A tryptophan lay on the helical face of the target, the CRISPR system Cms protein Csm2, with an arginine, a proline and two tyrosines nearby. An 89-residue minibinder was modelled against this face. All structures and binding predictions described here came from computation, and none was measured.

Target sequence: MRYPYKGKPKNNSDGGQKRKDASEIRNFENYLRRLECFSDTDLRELVKPQGYADRLASFLKNHTKGIKTTQLRKFFNEIKSATQKAKSGNWDEAKANLWRIYPIIAYSVARDLMPKEFGEMMNLVLEKVENCPNEEKLKNSFDRLNDFITALYAYFRKYAGG

Starting binder sequence: MKYEDMSEKQREAIKQWFKENLPEELEELREYLRKKREEGGVTKEEVLEEIRKQFRKYFPGKFAEYGFELFREFLFENFPDEFKGFEEQ

Co-folded model of the target and the binder:
Amino acid sequence: MRYPYKGKPKNNSDGGQKRKDASEIRNFENYLRRLECFSDTDLRELVKPQGYADRLASFLKNHTKGIKTTQLRKFFNEIKSATQKAKSGNWDEAKANLWRIYPIIAYSVARDLMPKEFGEMMNLVLEKVENCPNEEKLKNSFDRLNDFITALYAYFRKYAGG
Amino acid sequence: MKYEDMSEKQREAIKQWFKENLPEELEELREYLRKKREEGGVTKEEVLEEIRKQFRKYFPGKFAEYGFELFREFLFENFPDEFKGFEEQ
């Protein structure tokens, strides 16, 4: 982080991206807002072809300031690492490790390594994971989070690697 | 999410992230502080406000609202001598 005071303005919201793909971020956010906890998501709807992960991966591929495969992999590896403690029931540590992801999102967006809309969506995902009302739902939410990001990455690689 | 809603483990996890992931930024910050101490004419509060403005540029959005309190604590814990020698308020 340099300390120049000449900010590089983030202008340009002229929106060159496909509107259909942009609405998929909003669709998923609206779906999540109706749920108390991430474990309340329907796994099939998250991971099936034409499901949420598939459609979101298409958005990420088509975004003009898209995310590179290596950046998405690094981001999801941070999440997977943070969820390791959940298997042992160390919930305070698992939640604490998950909180490390919030500054990563903010930093990645500011450096144009991640689309702003995707970052905002992932903030909501993480909030729905950590705000579960009991241990059973919390454990399932960490598992569901891992299922979701695994599917999203797999679809993204399909579109990016093709 | 607000600073006062965080557990001690949550605060420490974010502080550890700052330590591990911002080495170049922290060195630039230390040089900025050294320069401002040598120039004189600024208070500690003025320097912290400028750091806050820069922080918001690099950590935008909801994290900016509570993250700076953590970043300030991190800076005082890890670089206490760098904030000495500024004018008093």
């Amino acid at each position: 982080m340099r300390y120049p005071y000449k900010g590089k303005p983030k202008n340009n919201s002229d929106g060159g991206q496909k509107r259909k793909d942009a609405s998929e971020i909003r669709n998923f956010e609206n779906y999540l807002r109706r749920l108390e906890c991430f474990s309340d998501t329907d796994l099939r709807e998250l991971v099936k072809p034409q499901g949420y992960a598939d459609r979101l991966a298409s958005f990420l591929k088509n975004h003009t300031k898209g995310i590179k495969t290596t950046q998405l992999r690094k981001f999801f590896n941070e999440i997977k690492s943070a969820t390791q403690k959940a298997k042992s029931g160390n919930w305070d540590e698992a939640k604490a490790n998950l909180w490390r992801i919030y500054p990563i999102i903010a930093y990645s967006v500011a450096r144009d390594l991640m689309p702003k809309e995707f970052g905002e969506m992932m903030n909501l995902v993480l909030e729905k994971v950590e705000n579960c009302p009991n241990e059973e739902k919390l454990k399932n939410s960490f598992d569901r989070l891992n299922d979701f990001i695994t599917a999203l990455y797999a679809y993204f690689r399909k579109y990016a690697g093709g | 999410m607000k600073y006062e809603d965080m557990s001690e483990k949550q605060r420490e996890a974010i502080k550890q992230w700052f330590k591990e992931n911002l080495p170049e930024e922290l060195e630039e910050l230390r040089e900025y502080l050294r320069k401002k101490r040598e120039e004189g004419g600024v208070t500690k509060e003025e320097v912290l406000e400028e750091i806050r403005k820069q922080f918001r540029k690099y950590f935008p959005g909801k994290f900016a609202e509570y993250g700076f309190e953590l970043f300030r604590e991190f800076l005082f814990e890890n670089f206490p001598d760098e904030f000495k020698g500024f004018e008093e308020q």

In the starting model, the binder's first helix ran across target Ala96, Trp99, Arg100 and Pro103. Binder Tyr58, Phe59, Pro60 and Phe63, from the end of the third helix to the start of the fourth, together covered target Pro103, Ala106, Tyr107 and Ala110. Each variant was made from the working design, the best one up to that point, and compared with it. All replacements were in the binder.

## Variant 1: E31K

The E31K variant was compared with the working design, and its predicted binding was judged equivalent. Position 31, in the binder's second helix, made no persistent contact with the target as either glutamate or lysine. The reversed charge presumably had no partner to attract or repel. The replacement was not kept.

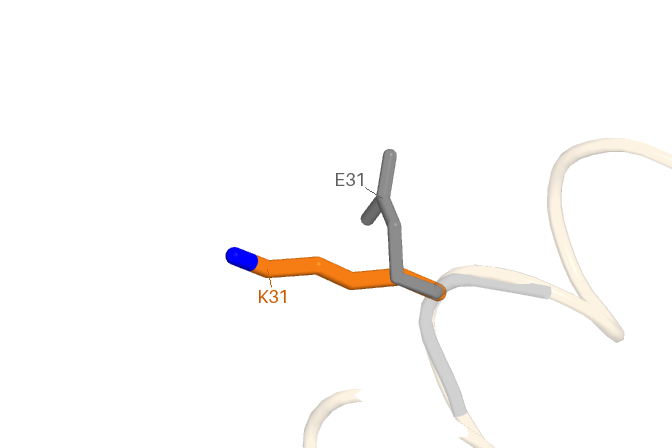
E31K, with no target residue near enough to draw; close-ups show the old side chain in gray, the new one in orange and any target residues in blue. Each close-up shows one of several predicted models, with close polar atoms joined by dashes; a bond that most other predictions lack is treated as absent in the text.

## Variant 2: Y32F

With Y32F included, the binder was expected to track the working design closely. The replacement removed a hydroxyl from the second helix while preserving the aromatic ring. Neither side chain engaged the target consistently, so the hydroxyl appeared to add little to the interface. Tyr32 was retained.

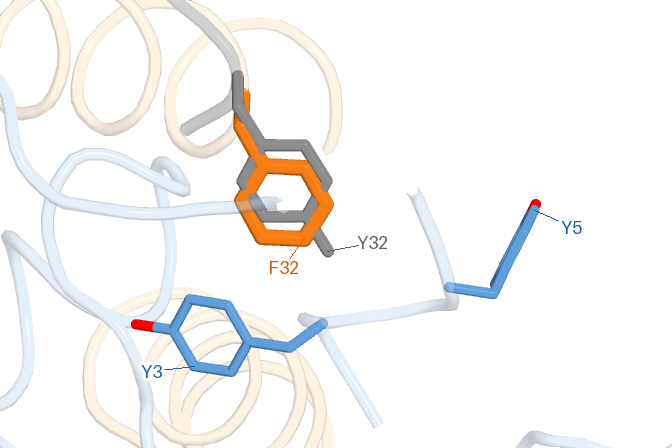
Y32F, shown with target Tyr3 and Tyr5.

## Variant 3: Q10R, Q54N and Y66R

Together, Q10R, Q54N and Y66R compromised predicted affinity for the target. Binder Gln10, in the first helix, had rested on target Ala96 and Trp99. Gln54, in the third helix, had lain against target Tyr3, and Tyr66, in the fourth, had grazed target Tyr102. The variant could not be placed reliably on the target, so its new contacts were unknown. Two added arginines and a shortened amide offered several ways to disturb the fit, and no single one could be blamed. The set was discarded.

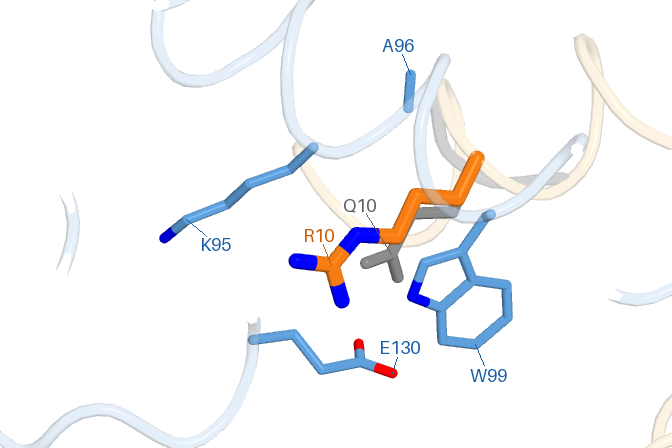
Q10R, shown with target Lys95, Ala96, Trp99 and Glu130.

## Variant 4: K9Y

Modelled engagement of the target by the K9Y variant persisted essentially unchanged. In the first helix, binder Lys9 had leaned on target Asp92. The tyrosine ring spread across target Asp92, Glu93 and Ala96, and binder Phe63 picked up a contact with target Tyr102. The wider coverage may have been offset by the loss of a positive charge beside acidic residues. Lys9 stayed.

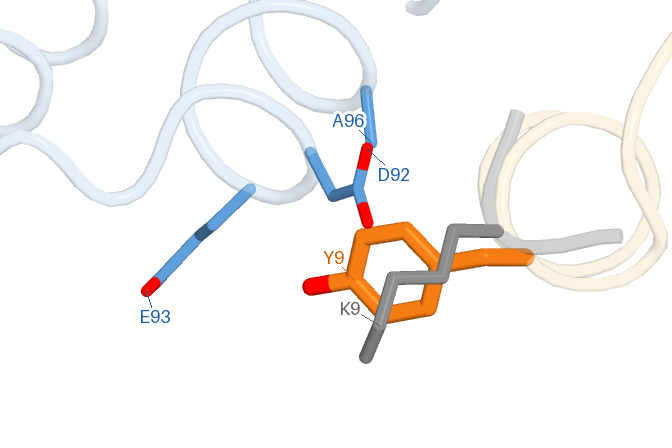
K9Y, shown with target Asp92, Glu93 and Ala96.

## Variant 5: E28V

The E28V variant seemed, in the predictions, to bind more strongly than the working design. Binder Glu28, in the second helix, had lain against target Met1, whereas the valine only brushed target Tyr3. Binder Phe63 again reached target Tyr102, but that contact had brought no net benefit with K9Y. The contacts therefore did not readily explain the gain. E28V entered the working design.

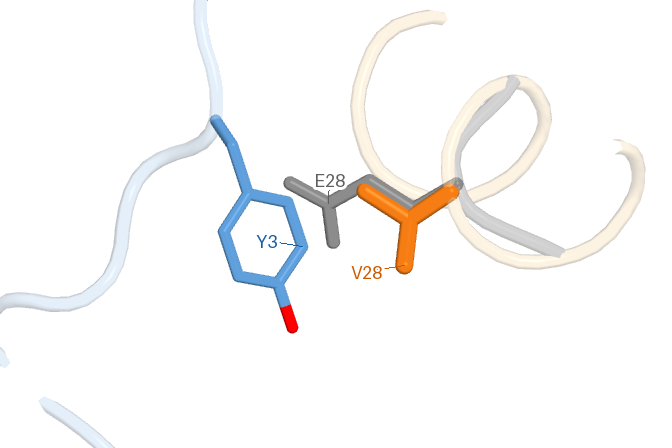
E28V, with the old binder laid onto the new pose and target Tyr3 drawn.

## Variant 6: E20R

Carrying E20R, the binder was predicted to attach far less firmly. Binder Glu20, in the first helix, had formed a salt bridge with target Arg100, and the variant had no dependable binding position. Arginine would both remove the bridge and set two positive side chains close together, a likely source of repulsion. The replacement was rejected.

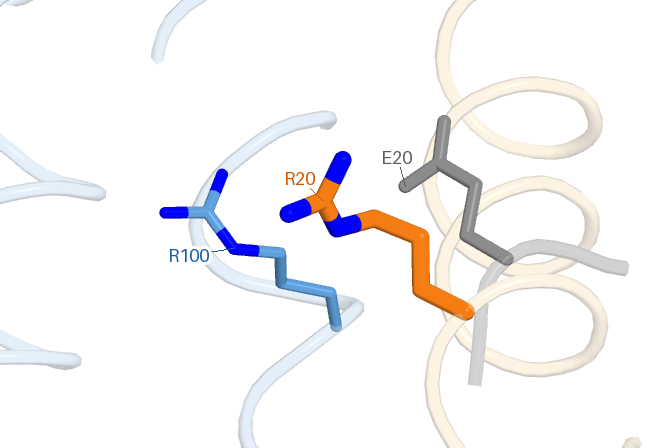
E20R, shown with target Arg100.

## Variant 7: Q10K

The Q10K variant was assessed against the working design, and its computed binding was judged better. Binder Gln10 had rested on target Trp99. Lysine kept that contact, extended it to target Tyr102 and formed a salt bridge with target Glu130. It probably suited the site because its methylene chain could lie along the aromatic rings while its charged tip reached the carboxylate. Arginine here had been part of an unfavorable triple variant, so positive charge could not be assumed to suffice. Q10K was carried forward.

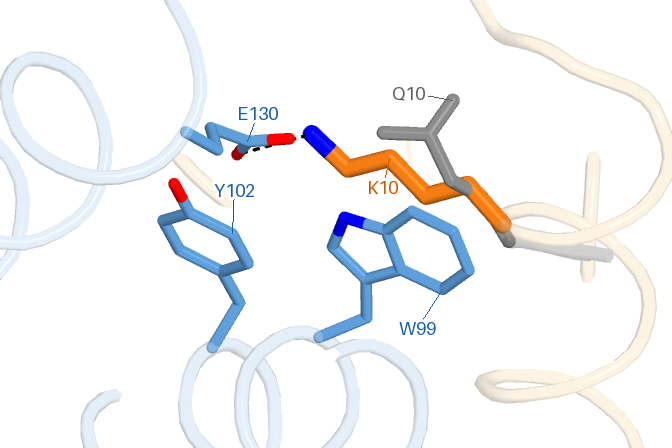
Q10K, shown with target Trp99, Tyr102 and Glu130.

## Variant 8: P60F

As long as P60F was included, the binder was expected to underperform the working design. Binder Pro60, in the loop after the third helix, had sat on target Ala106 and Ala110. Phenylalanine contacted target Val109, Ala110 and Lys116, and its backbone hydrogen-bonded to that of target Ala106, but the binder shifted on the target. The larger ring may have displaced it, or the loop may have needed proline's rigidity. Despite the added contacts, Pro60 was retained.

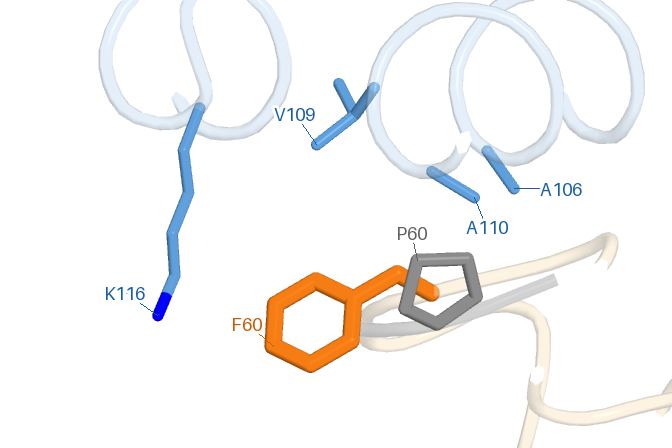
P60F, shown with target Ala106, Val109, Ala110 and Lys116.

## Variant 9: A13G

The A13G replacement severely compromised predicted affinity. The methyl group of binder Ala13, in the first helix, had fitted against target Ala96 and Trp99, and without it no reliable arrangement of the complex emerged. Glycine would leave a gap at this close approach and also tends to destabilize helices, so either effect could have contributed. It was not adopted.

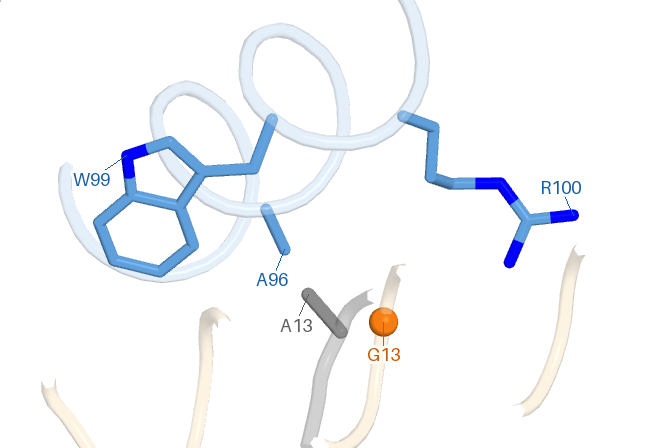
A13G, shown with target Ala96, Trp99 and Arg100.

## Variant 10: E20Q

Computed engagement of the target by the E20Q variant waned. Glutamine, similar in size to glutamate but neutral, lost the salt bridge to target Arg100 and found no lasting contact of its own. A new hydrogen bond from the backbone of binder Ala13 to target Arg100 evidently did not compensate. Removing the charge cost less than reversing it had, which suggested that position 20 contributed mainly through its negative charge. Glu20 remained.

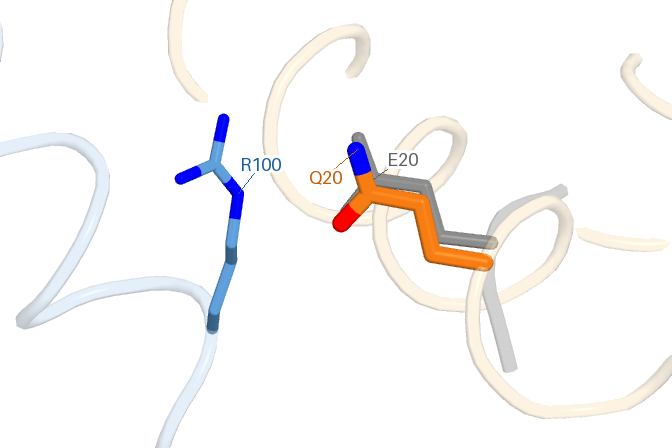
E20Q, shown with target Arg100.

## Variant 11: M1H, W17E and K62H

The variant combining M1H, W17E and K62H appeared in the models to bind far less strongly than the working design. Binder Met1 had just reached target Asn131, and binder Lys62, in the loop before the fourth helix, had formed a salt bridge with target Glu127. Binder Trp17, in the first helix, had covered target Arg100, Pro103, Ile104 and Tyr107. The variant's position on the target was uncertain. Exchanging a broad indole for a carboxylate over this largely nonpolar patch was the likeliest cause, although W17E was not tested alone. None of the three was kept.

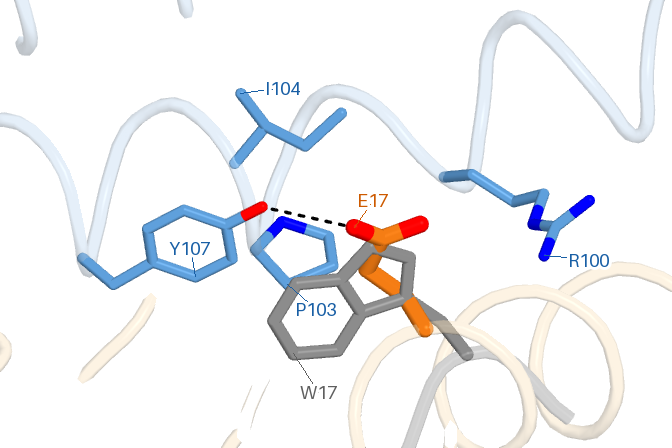
W17E, shown with target Arg100, Pro103, Ile104 and Tyr107.

## Variant 12: E25P

Carrying E25P, the binder was predicted to attach more firmly. Binder Glu25, early in the second helix, had hydrogen-bonded to target Tyr107, while the proline made no stable contact. The binder shifted, however, so that its Pro23 lay against target Tyr107 and the backbone of its Glu24 hydrogen-bonded to the same residue. Proline is often accommodated in the first turn of a helix and may have acted indirectly by stiffening this corner. E25P joined the working design.

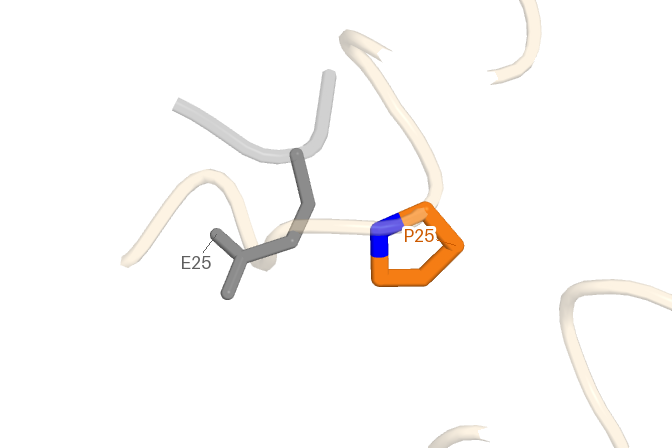
E25P, with the old binder laid onto the new pose and no target residue near enough to draw.

## Variant 13: I14L

The I14L variant was set against the working design, and its predicted binding was judged far worse. Binder Ile14, in the first helix, had pressed on target Pro103, and the leucine variant settled into no trustworthy position. The two side chains are alike in size and hydrophobicity but branch at different carbons, which pointed to a strict requirement for shape, either against the target or within the binder. Ile14 was retained.

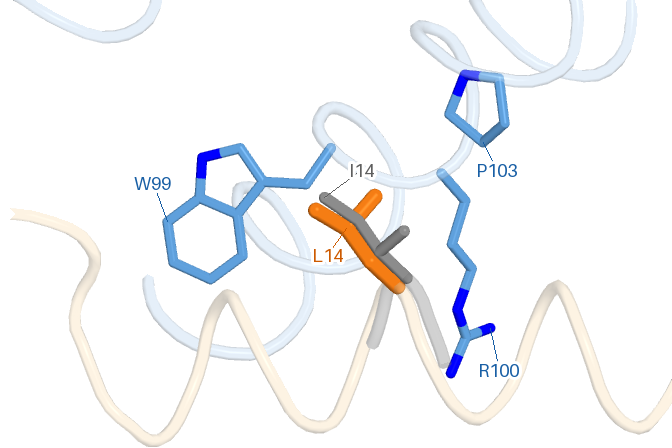
I14L, shown with target Trp99, Arg100 and Pro103.

## Variant 14: K9E, K35E and Q54H

With K9E, K35E and Q54H included, the binder was expected to fall short of the working design. By this stage binder Lys9 formed a salt bridge with target Asp92 and lay on target Trp99. Glutamate kept only the tryptophan contact and plausibly repelled the aspartate. Positions 35 and 54, in the second and third helices, had no sustained target contact before or after. Binder Pro23 and Glu24 also lost their hold on target Tyr107. The charge reversal at position 9 was a reasonable but unproven cause, and the set was dropped.

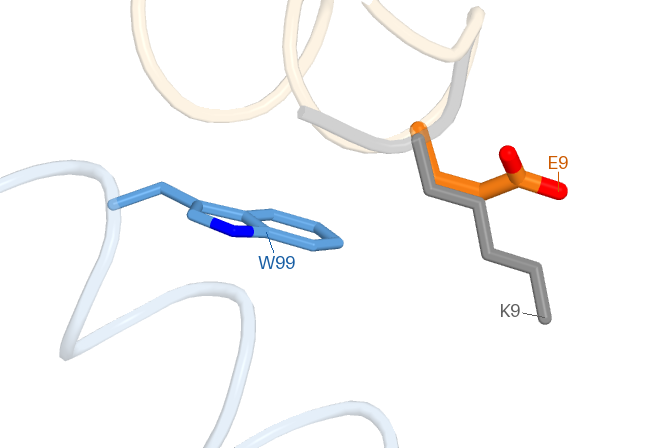
K9E, with the old binder laid onto the new pose and target Trp99 drawn.

## Variant 15: K9E, Q54H and Y58M

The combination of K9E, Q54H and Y58M reduced predicted affinity. Binder Glu9 again lacked the bridge to target Asp92, and His54 made no regular target contact. At the end of the third helix, Met58 lay on target Tyr107 as Tyr58 had. Binder Leu22 gained a contact with that tyrosine, while Pro23 and Glu24 lost theirs. Because K9E and Q54H were shared with the preceding variant, the decline could not be assigned to methionine. The working design was unchanged.

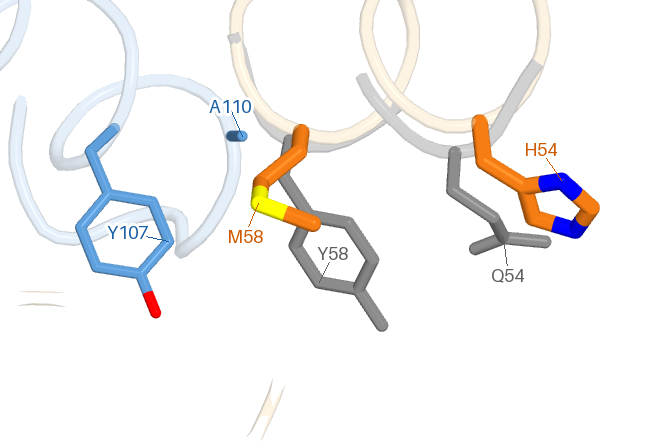
Y58M and Q54H, shown with target Tyr107 and Ala110.

## Variant 16: Y32F, Q54H and E69K

Modelled engagement of the target by the variant carrying Y32F, Q54H and E69K waned sharply. None of these positions, in the second, third and fourth helices, held a steady target contact in either form. Binder Pro23 and Glu24 lost their contacts with target Tyr107, but that had also happened in milder declines and did not explain the size of this one. Y32F alone had been neutral in an earlier background, leaving Q54H, E69K or the combination under suspicion, perhaps through effects on the binder's fold. All three were rejected.

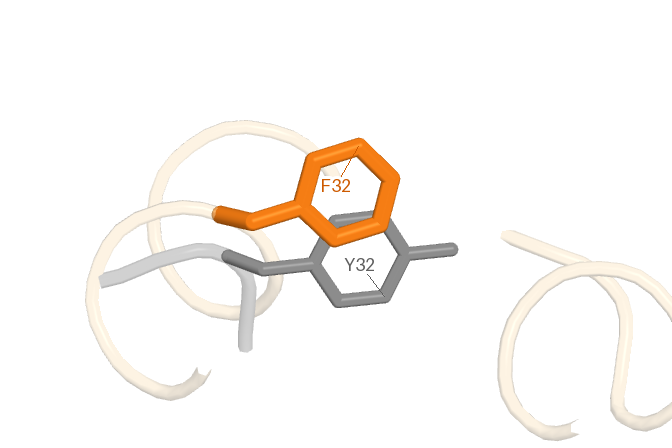
Y32F, with no target residue near enough to draw.

## Variant 17: A13V, Q54H and F71Y

In the predictions, the variant with A13V, Q54H and F71Y seemed to bind less strongly than the working design. Binder Ala13 had contacted target Ala96, and valine additionally reached target Trp99 and Arg100. Position 54 and position 71, in the fourth helix, remained without consistent target contacts. Binder Leu22 and Lys62 gained contacts with target Tyr107 and Asn123, respectively. However, binder Glu20 lost its bridge to target Arg100, Lys10 left target Tyr102, and Pro23 left target Tyr107.

Valine may have crowded a space suited to alanine, although Q54H, present in each of the recent declines and never isolated, could also have been responsible. The set was not carried forward.

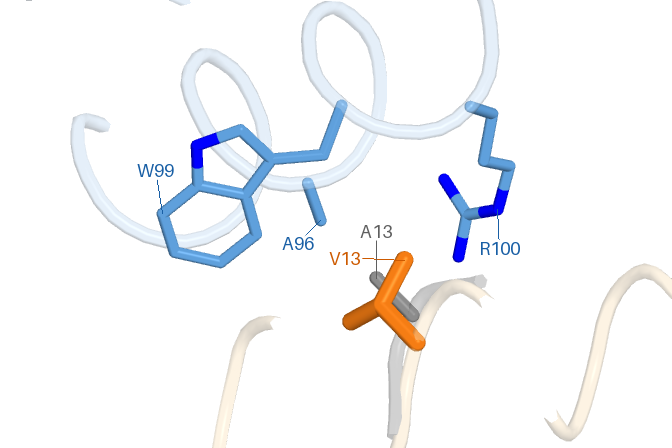
A13V, shown with target Ala96, Trp99 and Arg100.

## Variant 18: R11K, Y58M and K62S

Carrying R11K, Y58M and K62S, the binder was predicted to attach more firmly. Position 11, in the first helix, had no lasting target contact with either side chain, and Met58 preserved the packing of Tyr58 on target Tyr107. Binder Ser62 gave up the lysine's salt bridge to target Glu127 and instead hydrogen-bonded to target Glu120 through both backbone and side chain. These short-range bonds may have anchored the loop better than a long, flexible lysine, but no replacement could be credited individually. The contacts of binder Pro23 and Glu24 with target Tyr107 disappeared, suggesting that they were dispensable. All three replacements were adopted.

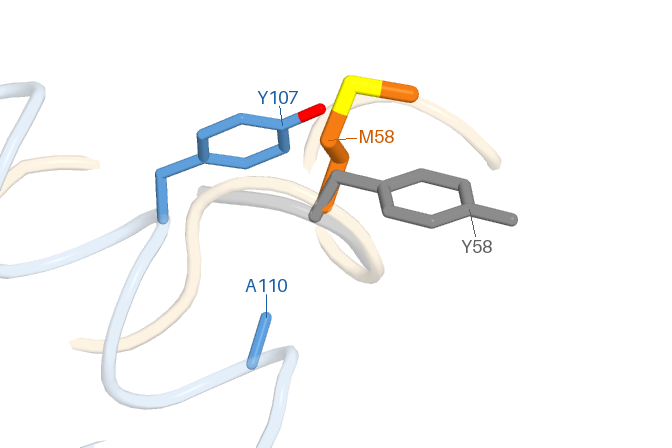
Y58M, shown with target Tyr107 and Ala110.

## Final design

Variant 18 was the best design overall and carried Q10K, R11K, E25P, E28V, Y58M and K62S. Its predicted binding was far better than that of the starting design, and its interface was modelled with confidence.

Final binder sequence: MKYEDMSEKKKEAIKQWFKENLPEPLEVLREYLRKKREEGGVTKEEVLEEIRKQFRKMFPGSFAEYGFELFREFLFENFPDEFKGFEEQ

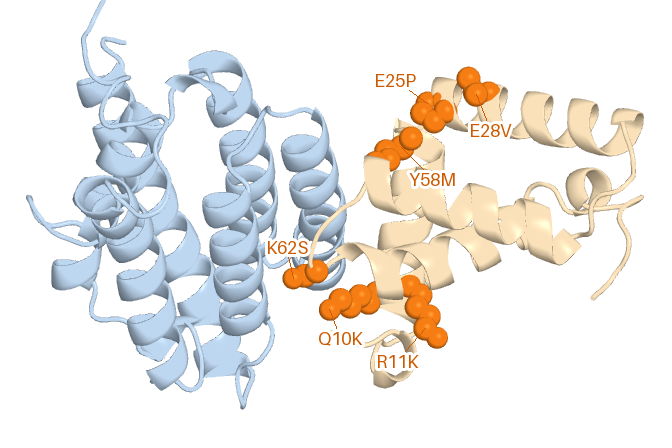
The whole final complex, with the target in pale blue, the binder in pale orange and side chains that differ from the start as orange spheres.

## What the predictions favored

The predictions favored a closely fitted nonpolar center. On the binder's first helix, this meant a small alanine at position 13 against target Ala96 and Trp99, isoleucine at 14 against target Pro103, and a broad tryptophan at 17 spanning target Arg100, Pro103, Ile104 and Tyr107. Binder Leu22, Met58 and Phe59 surrounded target Tyr107, compact Pro60 covered target Ala106, Val109 and Ala110, and Phe63 lay on target Tyr102, Pro103 and Ala106. Of these positions, only 13, 14 and 60 were probed singly.

Around this center, the models favored complementary polar groups: glutamate at binder position 20 for target Arg100, and lysine at 10 to cross target Trp99 and reach Glu130. With less direct support, they favored Ser62 beside target Glu120 and Lys9 beside target Asp92, although tyrosine had been tolerated at position 9. Pro25 and Val28 improved predicted binding with little or no direct contact.

The predictions argued against neutralizing or reversing the charge at binder position 20, and against glycine at 13, leucine at 14 and phenylalanine at 60. Glutamate at 9 or 17, valine at 13 and histidine at 54 were disfavored only in combinations. Additional contacts did not by themselves improve predicted binding when they came with a poorer fit or a lost charge pair.